The starting design was a nanobody modelled against acyl carrier protein from Pseudoxanthomonas. The structures and binding effects described here were all computed, and none was measured.

Target sequence: MNEKDRILDRLRTMLQERFDADPNQVTEETKLSQLGVDSILMADMMIDIESDLDFTFKTLDLPKNPSVGDVVRLIQESMQPAG

Starting nanobody: DVQLVESGGGLVQAGGSLRLSCAASGFTIGIDLMYWGRQAPGKGREWVSGISWTGTVKAYASSVKGRFTISRDNAKNTLYLQMNNLKPEDTALYYCVKDVITEDEETGRIRFTRYWGQGTQVTVSS

Modelled complex:
């Protein structure tokens, strides 16, 4: 039921470990740019996400200036079983 | 038109080393990510290691951490995987992947185009 929150917590840990972001300051509304994560670093983060959560992204499409919540949604969409 | 060609695989005894290369041909606009995956016979694909465009961010699967080193040479458009202290469990078809990042001019959306190599076989005997 709280899959989104579980994924968000995993992302907070990753952002802390890789980018030194304070996990207590990271919410779904937080823009990756606010954490110093630009498109290059975001792409690098996607490598880490696939490794940490043991999956492969199904969709590789994010909005302009994506938020942490946008990444959570992309992960959720990619982890859903086909049926 | 991007093509990825892996090389450097072969037969090696346990404890040995191999260096894999992935030569990319063709040019794509944008920033790319590159990574190595592997697939043992009868098993699913496993992510092994990835590297950022600049080479400053590197990540490894726990099973290879400390033994494998990823690197890239952007002038040669080539990705490398140095594999040390090889184990029979490392036996697999190793393939490289390139994700090219683009921004849609109209919407500003960020997209990845993924290209695959055909792989190079690594066989580690006991």
């Amino acid at each position: 039921m709280n899959e989104k929150d579980r994924i968000l917590d995993r992302l907070r840990t990753m952002l802390q470990e890789r980018f030194d972001a304070d996990p207590n300051q990271v919410t779904e509304e937080t823009k990756l740019s606010q954490l110093g994560v630009d498109s290059i670093l975001m792409a690098d983060m996607m490598i880490d996400i696939e490794s940490d959560l043991d999956f492969t992204f199904k969709t590789l499409d994010l909005p302009k200036n994506p938020s942490v919540g946008d990444v959570v949604r992309l992960i959720q969409e990619s982890m859903q079983p086909a049926g | 038109d991007v093509q990825l060609v892996e090389s450097g695989g072969g037969l090696v005894q346990a404890g040995g080393s191999l260096r894999l290369s992935c030569a990319a041909s063709g040019f794509t606009i944008g920033i790319d990510l590159m990574y190595w995956g592997r697939q043992a016979p009868g098993k699913g694909r496993e992510w092994v290691s990835g590297i950022s465009w600049t080479g400053t961010v590197k990540a490894y699967a726990s099973s290879v951490k400390g033994r494998f080193t990823i690197s890239r040479d952007n002038a040669k458009n080539t990705l490398y995987l140095q594999m040390n202290n090889l184990k029979p469990e490392d036996t697999a078809l190793y393939y490289c992947v390139k994700d090219v990042i683009t921004e849609d001019e109209e919407t500003g959306r960020i997209r990845f185009t993924r290209y695959w190599g055909q792989g190079t076989q690594v066989t580690v005997s006991s």

Residues are numbered sequentially along each chain, with no antibody numbering scheme. The nanobody's CDR1 and CDR2 lay along a target helix carrying Ile40, Ala43, Asp44 and Ile47, and framework Trp47 rested against the target's Ser51. CDR3 ran beside the target's short strand: binder Ile110 and Phe112 made backbone hydrogen bonds with Leu62 and Leu60, while binder Arg109 and Arg111 formed salt bridges with Asp61.

## Round 1: R111T

This change replaced the CDR3 arginine that paired with the target's Asp61. Predicted affinity for the variant went down, and the starting design remained the current lead. No reliable placement emerged, leaving the cause uncertain. Threonine is short and branches next to the backbone, which may have suited this stretch of loop poorly.

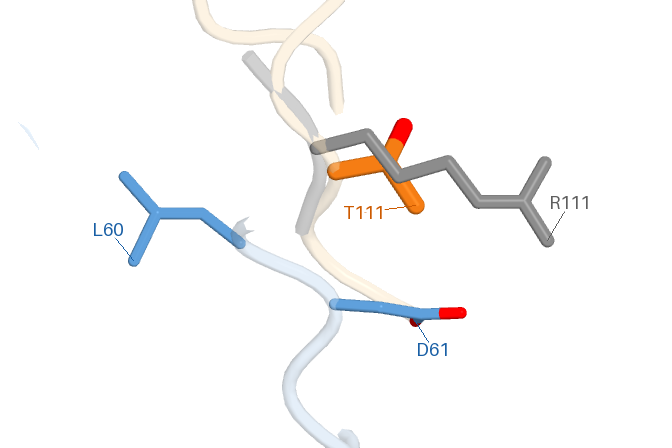
R111T near target Leu60 and Asp61, with the old side chain in gray, the new one in orange and target residues in blue. Here and below, any dashes link polar atoms that lie close in one sampled model; the text counts only contacts that most of the models share.

## Round 2: I31M, I51V, R111F

In the starting design, Ile31 in CDR1 touched the target's Ile40, Ile51 in CDR2 grazed its Ile47, and Arg111 paired with its Asp61. Together the changes were predicted to be binding-neutral and were not kept. Met31 additionally reached target Ser39, and Val51 stayed marginal. Phe111 only brushed target Leu60, and binder Phe112 lost its backbone bond there. Gains and losses may have cancelled.

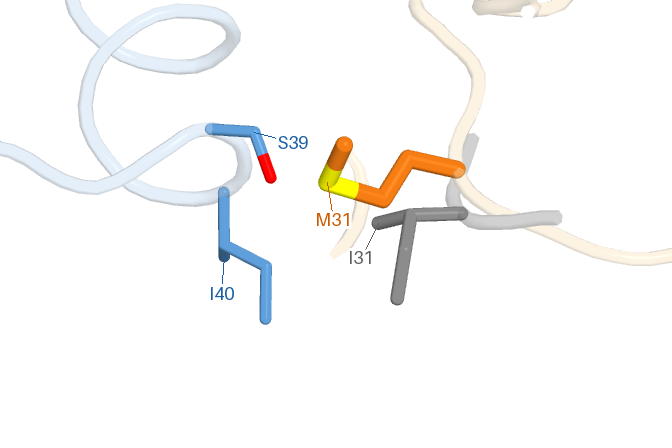
I31M beside target Ser39 and Ile40.

## Round 3: L33Y, D99M, G108E

Leu33 in CDR1 sat against the target's Ala43 and Ile47. In CDR3, Asp99 had no consistent partner and Gly108 skimmed target Pro63 and Lys64. With these changes, the modelled complex seemed much more tightly bound, and the variant became the current lead.

The nanobody shifted on the target. Tyr33 kept the leucine's contacts and added a hydrogen bond to Asp44, Met99 settled against Ala43 and Ile47, and Glu108 made a backbone bond with Lys64. Tyrosine plausibly suited a helix with nonpolar and acidic groups side by side, while methionine replaced a charge near a greasy patch. This round could not separate their contributions.

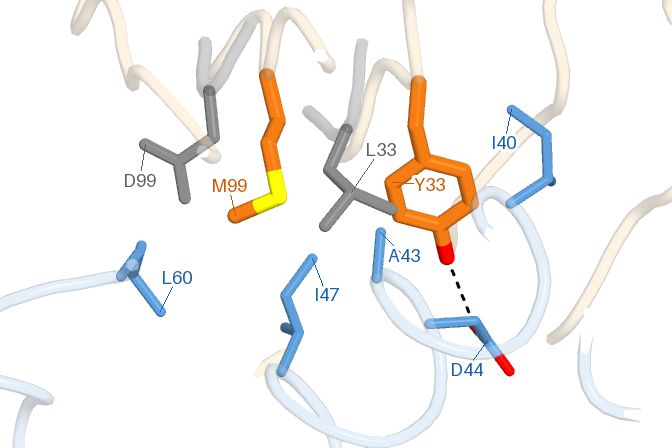
L33Y and D99M with target Ile40, Ala43, Asp44, Ile47 and Leu60.

## Round 4: W53D

Trp53 in CDR2 had no lasting contact with the target. Predicted affinity for W53D went up, and the change was carried forward. Asp53 made no regular contact either, but binder Trp47 now met target Asp48, and binder Ser52 met Ile40. Removing a bulky ring may have let CDR2 settle, although the contacts offered no direct explanation.

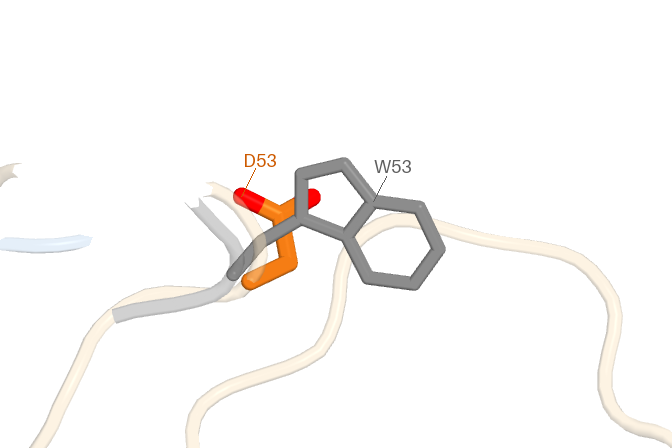
W53D, with no target residue near enough to draw.

## Round 5: Y33L, R111T

The current lead's Tyr33 covered target Ile40, Ala43, Asp44 and Ile47 and hydrogen-bonded to Asp44, while its Arg111 paired with Asp61. The two changes were predicted to hinder binding severely and were dropped. Leu33 retained only Ile40, Thr111 had just a glancing hold on Leu60 and Asp61, and binder Trp47 and Ser52 lost contacts too. Weakening the grip on both helix and strand probably accounted for the size of the fall.

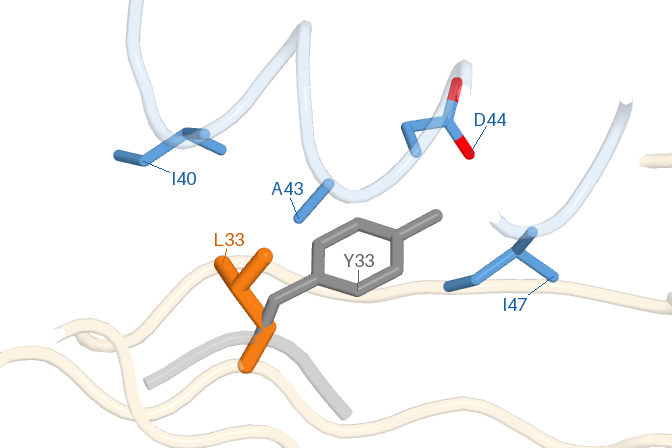
Y33L with target Ile40, Ala43, Asp44 and Ile47.

## Round 6: Y33G, E108T, R111P

These changes replaced Tyr33 on the target helix, Glu108 at its backbone bond with target Lys64, and Arg111 at target Asp61. The modelled complex seemed far more loosely bound, so the current lead stood. The variant could not be placed with confidence. Glycine removes the side chain entirely, and proline could distort the CDR3 backbone beside the strand, but no single change could be blamed.

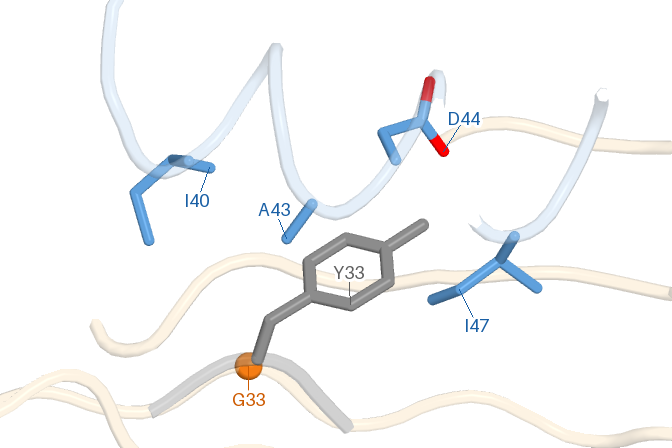
Y33G, with the variant laid onto the earlier design's pose, near target Ile40, Ala43, Asp44 and Ile47.

## Round 7: M99V, E108Q

Binder Met99 lay against the target's Ala43 and Ile47, and Glu108 bonded to its Lys64. Predicted affinity stayed about the same, and neither change was kept. Val99 only just reached Ala43, while binder Arg114 picked up Ile47, perhaps compensating. Gln108 preserved the bond to Lys64, as expected of a backbone interaction that needs no side-chain charge.

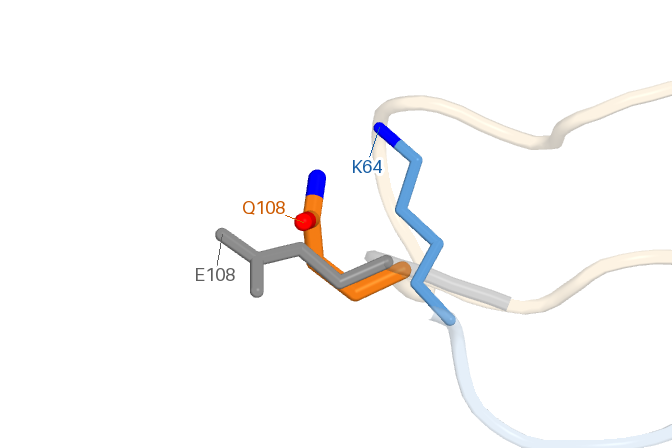
E108Q beside target Lys64.

## Round 8: I31P, K58I

Ile31 rested on the target's Ile40, whereas Lys58 in CDR2 had no regular partner. The pair was predicted to help binding and gave the new current lead. Pro31 hardly touched Ile40, and Ile58 stayed off the target. Elsewhere, binder Val57 gained Ile40 and Leu41 and binder Ile110 gained Ser39, while Tyr33 lost Ile40 and Glu103 lost a salt bridge to target Lys64. The benefit was probably indirect, through reseated loops, and could not be assigned to either change.

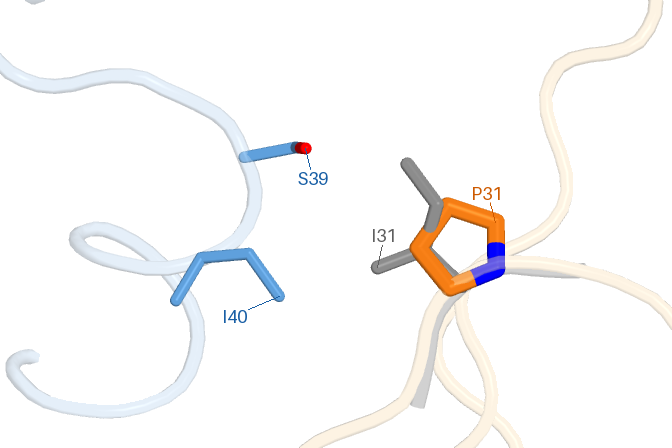
I31P near target Ser39 and Ile40.

## Round 9: Y33L, E105D, R114K

Tyr33 held the target's Ala43, Asp44 and Ile47. In CDR3, Glu105 paired with target Lys64, and Arg114 paired with Glu50 while leaning on Leu60. With these changes, the modelled complex seemed much more loosely bound, and the variant was discarded. Both salt bridges survived, although Lys114 lost Leu60. Leu33 lacked the Asp44 hydrogen bond and the Ile47 contact, and binder Val57 came away from Ile40 and Leu41. Losing the tyrosine was the likeliest cause, though it was not isolated.

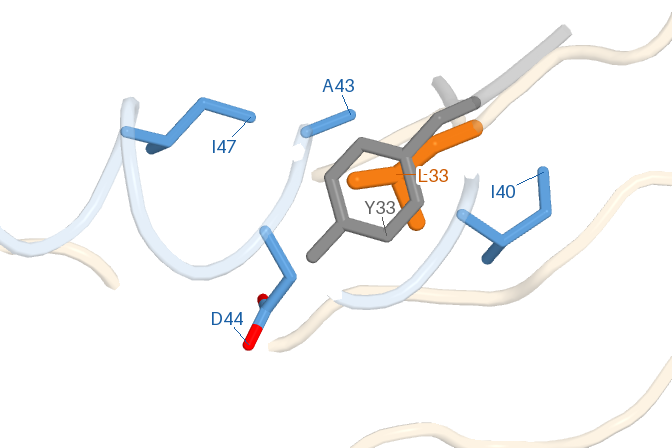
Y33L among target Ile40, Ala43, Asp44 and Ile47.

## Round 10: E105D

This change shortened the binder side chain that paired with the target's Lys64. Predicted affinity was essentially unchanged, and the current lead stood. Asp105 kept the salt bridge, presumably because a flexible lysine can reach either acid. That pointed to the other changes as the source of the previous round's loss.

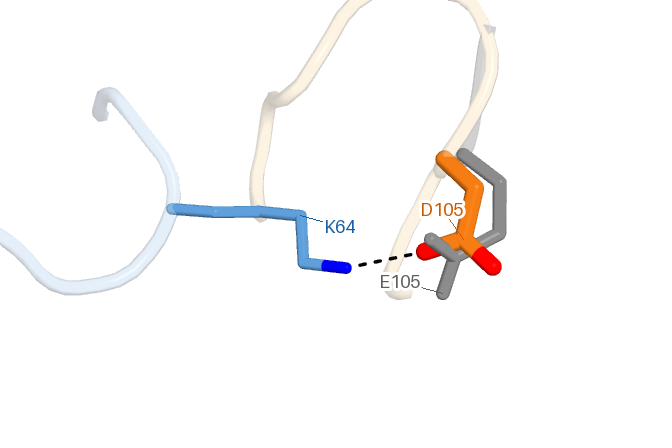
E105D beside target Lys64.

## Round 11: V57Y, D104T, R109L

Val57 touched the target's Ile40 and Leu41, and Asp104 grazed its Lys64. Arg109 lay along target Asp61, Leu62 and Pro63, holding Asp61 by a salt bridge and a hydrogen bond to its backbone. The set was predicted to be binding-neutral and was not adopted. Tyr57 hydrogen-bonded to target Arg18 and Asp44, and Thr104 made a backbone-mediated bond to Lys64, but Leu109 merely touched Asp61. The new polar contacts may have offset the weaker hold on the strand.

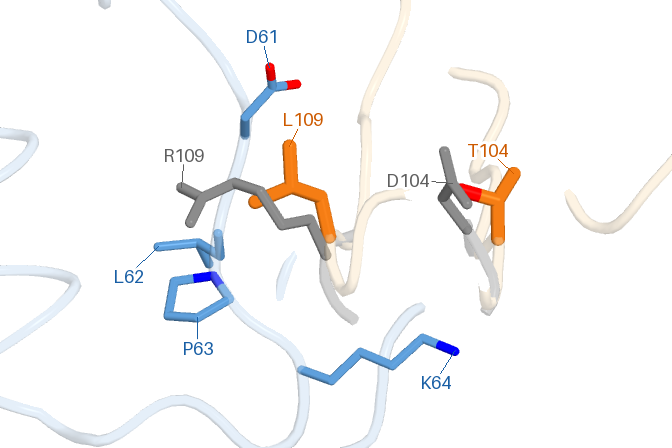
R109L and D104T with target Asp61, Leu62, Pro63 and Lys64.

## Round 12: Y33H, R111Y

The binder residues replaced were Tyr33, against target Ala43, Asp44 and Ile47, and Arg111, paired with Asp61. The modelled complex seemed far more loosely bound, and both changes were dropped. His33 still hydrogen-bonded to Asp44 but otherwise rested only on Ala43. Tyr111 lay against Asp61 without a salt bridge. The hydrogen bond alone was apparently insufficient, and tyrosine's broader coverage of the helix may have mattered too.

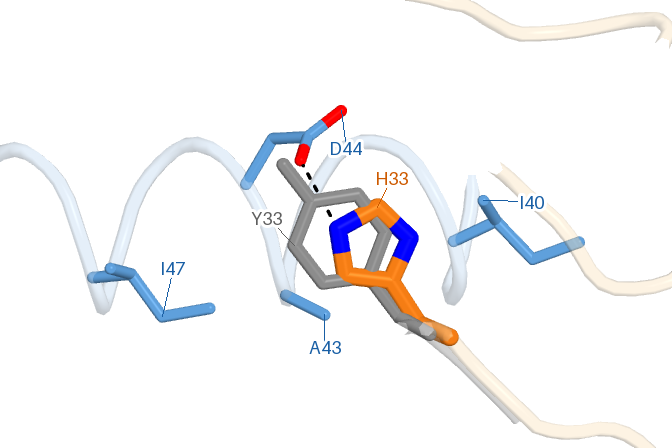
Y33H with target Ile40, Ala43, Asp44 and Ile47.

## Round 13: E105D, R111Y

Binder Glu105 and Arg111 formed salt bridges with the target's Lys64 and Asp61, respectively. Predicted affinity for the variant stayed about level, and it was not kept. Asp105 retained its partner, Tyr111 rested on Asp61, and binder Ile110 lost side-chain contact with target Ser39 and Leu62. Since R111Y was tolerated here, Y33H probably drove the previous round's fall.

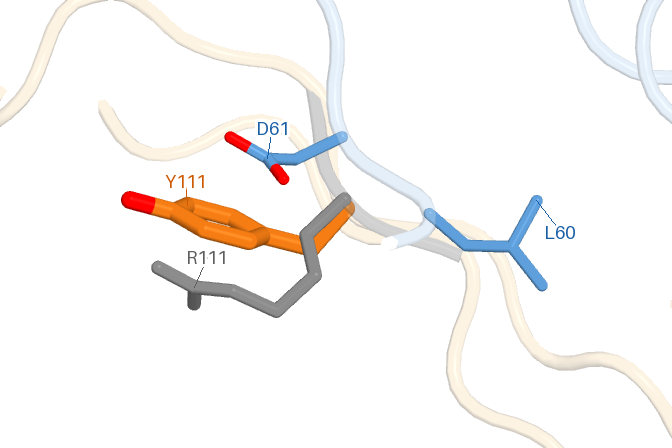
R111Y near target Leu60 and Asp61.

## Round 14: T102D, E105D, R111Y

Thr102 in CDR3, which had no persistent target contact, was changed along with the same binder partners of Lys64 and Asp61. The combination was predicted to be binding-neutral, leaving the current lead in place. Asp102 stayed off the target, and Asp105 and Tyr111 behaved as before. Binder Glu103 gained a hydrogen bond to Ser39 while Arg109 lost its bond to the Asp61 backbone, possibly an even trade.

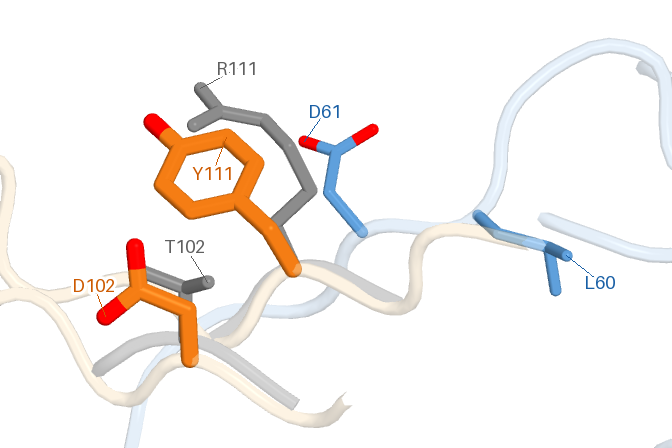
R111Y and T102D with target Leu60 and Asp61.

## Round 15: T56S, R111Y

Thr56 in CDR2 had no regular target partner, while Arg111 paired with target Asp61. The modelled complex seemed just as tightly bound, and neither change was adopted. Ser56 remained out of contact, and Tyr111 again lay on Asp61. Trimming a methyl group outside the interface probably disturbed little.

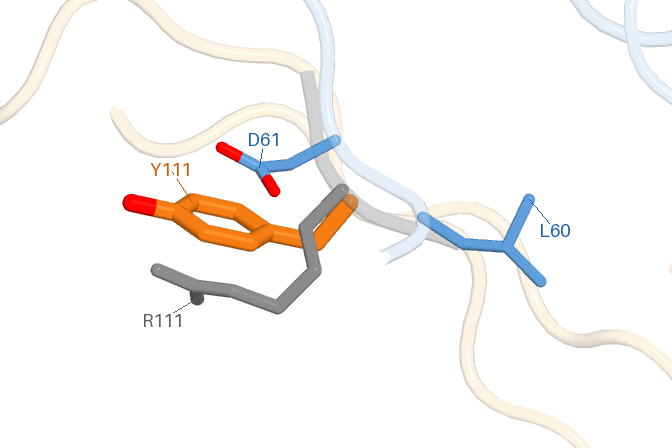
R111Y beside target Leu60 and Asp61.

## Round 16: D32E

Asp32 in CDR1 lightly brushed the target's Ile40. Predicted affinity for D32E stayed the same, and the current lead was retained. Glu32 was equally peripheral, although binder Arg114 gained target Ile47. A longer acid likely had little to offer a nonpolar neighbor.

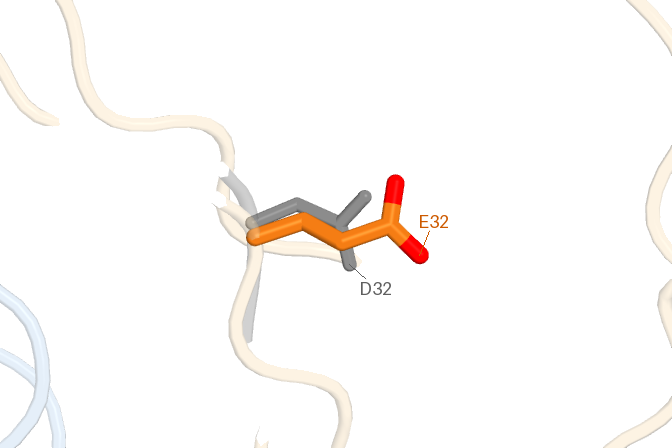
D32E, with no target residue close enough to show.

## Round 17: R111Y

Here the binder arginine paired with target Asp61 was changed alone. R111Y was predicted to be binding-neutral and was not kept. Tyr111 rested on Asp61, and binder Ile110 again lost side-chain contact with Ser39 and Leu62. The salt bridge therefore appeared dispensable in this design. Read alongside the threonine result, this suggested that side-chain size or shape mattered more than charge.

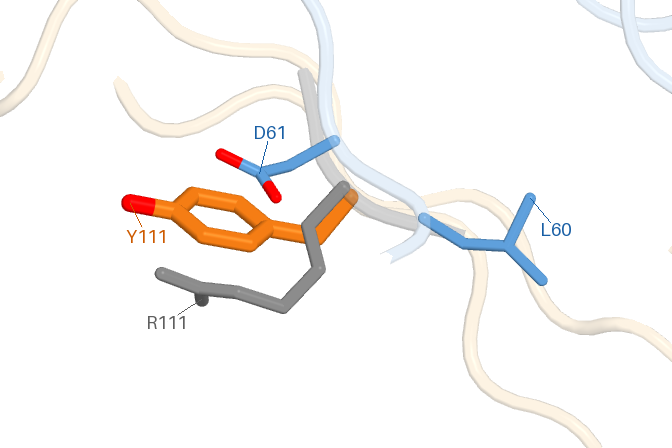
R111Y with target Leu60 and Asp61.

## Round 18: T102D

Binder Thr102 made no sustained contact with the target. With T102D, the modelled complex seemed just as tightly bound, and the current lead stood. Asp102 found no partner either, so the added charge probably lay too far from the target to matter.

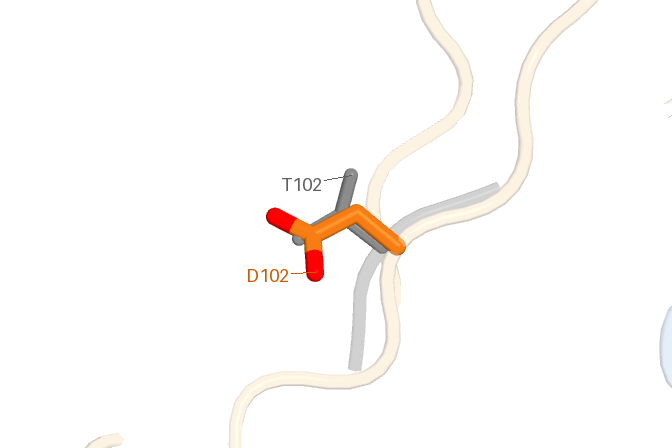
T102D, with no target residue within drawing range.

## The final design and what the target wants

The best design was the one from round 8, carrying I31P, L33Y, W53D, K58I, D99M and G108E. Its predicted binding was far better than that of the start, and its interface was modelled with confidence.

Final nanobody: DVQLVESGGGLVQAGGSLRLSCAASGFTIGPDYMYWGRQAPGKGREWVSGISDTGTVIAYASSVKGRFTISRDNAKNTLYLQMNNLKPEDTALYYCVKMVITEDEETERIRFTRYWGQGTQVTVSS

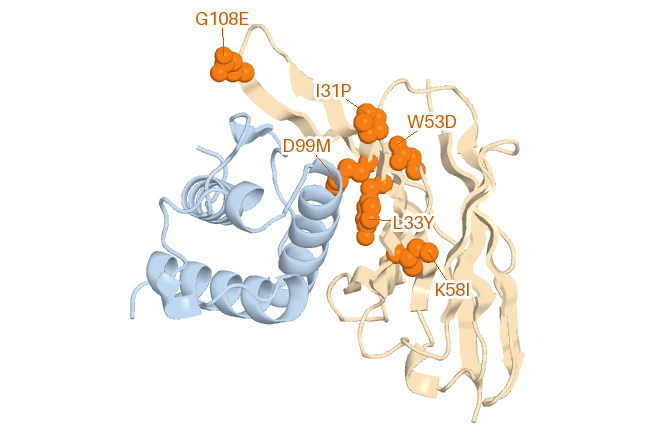
The whole final complex, with the target in pale blue, the binder in pale orange and side chains that differ from the start as orange spheres.

On the target helix, the predictions favored nonpolar cover for Ile40, Ala43 and Ile47, together with a hydrogen bond to Asp44. Tyrosine at binder position 33 supplied both kinds of contact. Every variant that replaced it with leucine, histidine or glycine fared much worse, though each carried other changes. Binder Tyr35, Trp47, Val57, Met99 and Ile101 extended the cover, and valine at 99 was tolerated in combination.

Along the target's Leu60 to Lys64, the favored designs paired backbone to backbone through binder positions 108, 110 and 112, with Phe112 nestled against target Met42, Ala43, Met46 and Leu60. Binder Arg109 and Arg114 met target Asp61 and Glu50, and either acid at 105 served Lys64. Position 111 accepted large side chains, whether arginine or aromatic, while threonine and proline appeared only in poorer variants.

The predictions also favored aspartate over tryptophan at binder position 53, and Pro31 together with Ile58, apparently for indirect reasons. Small changes at binder positions 32, 56 and 102 offered nothing. The main things to avoid were giving up Tyr33 and placing a short, branched or backbone-constraining residue at 111.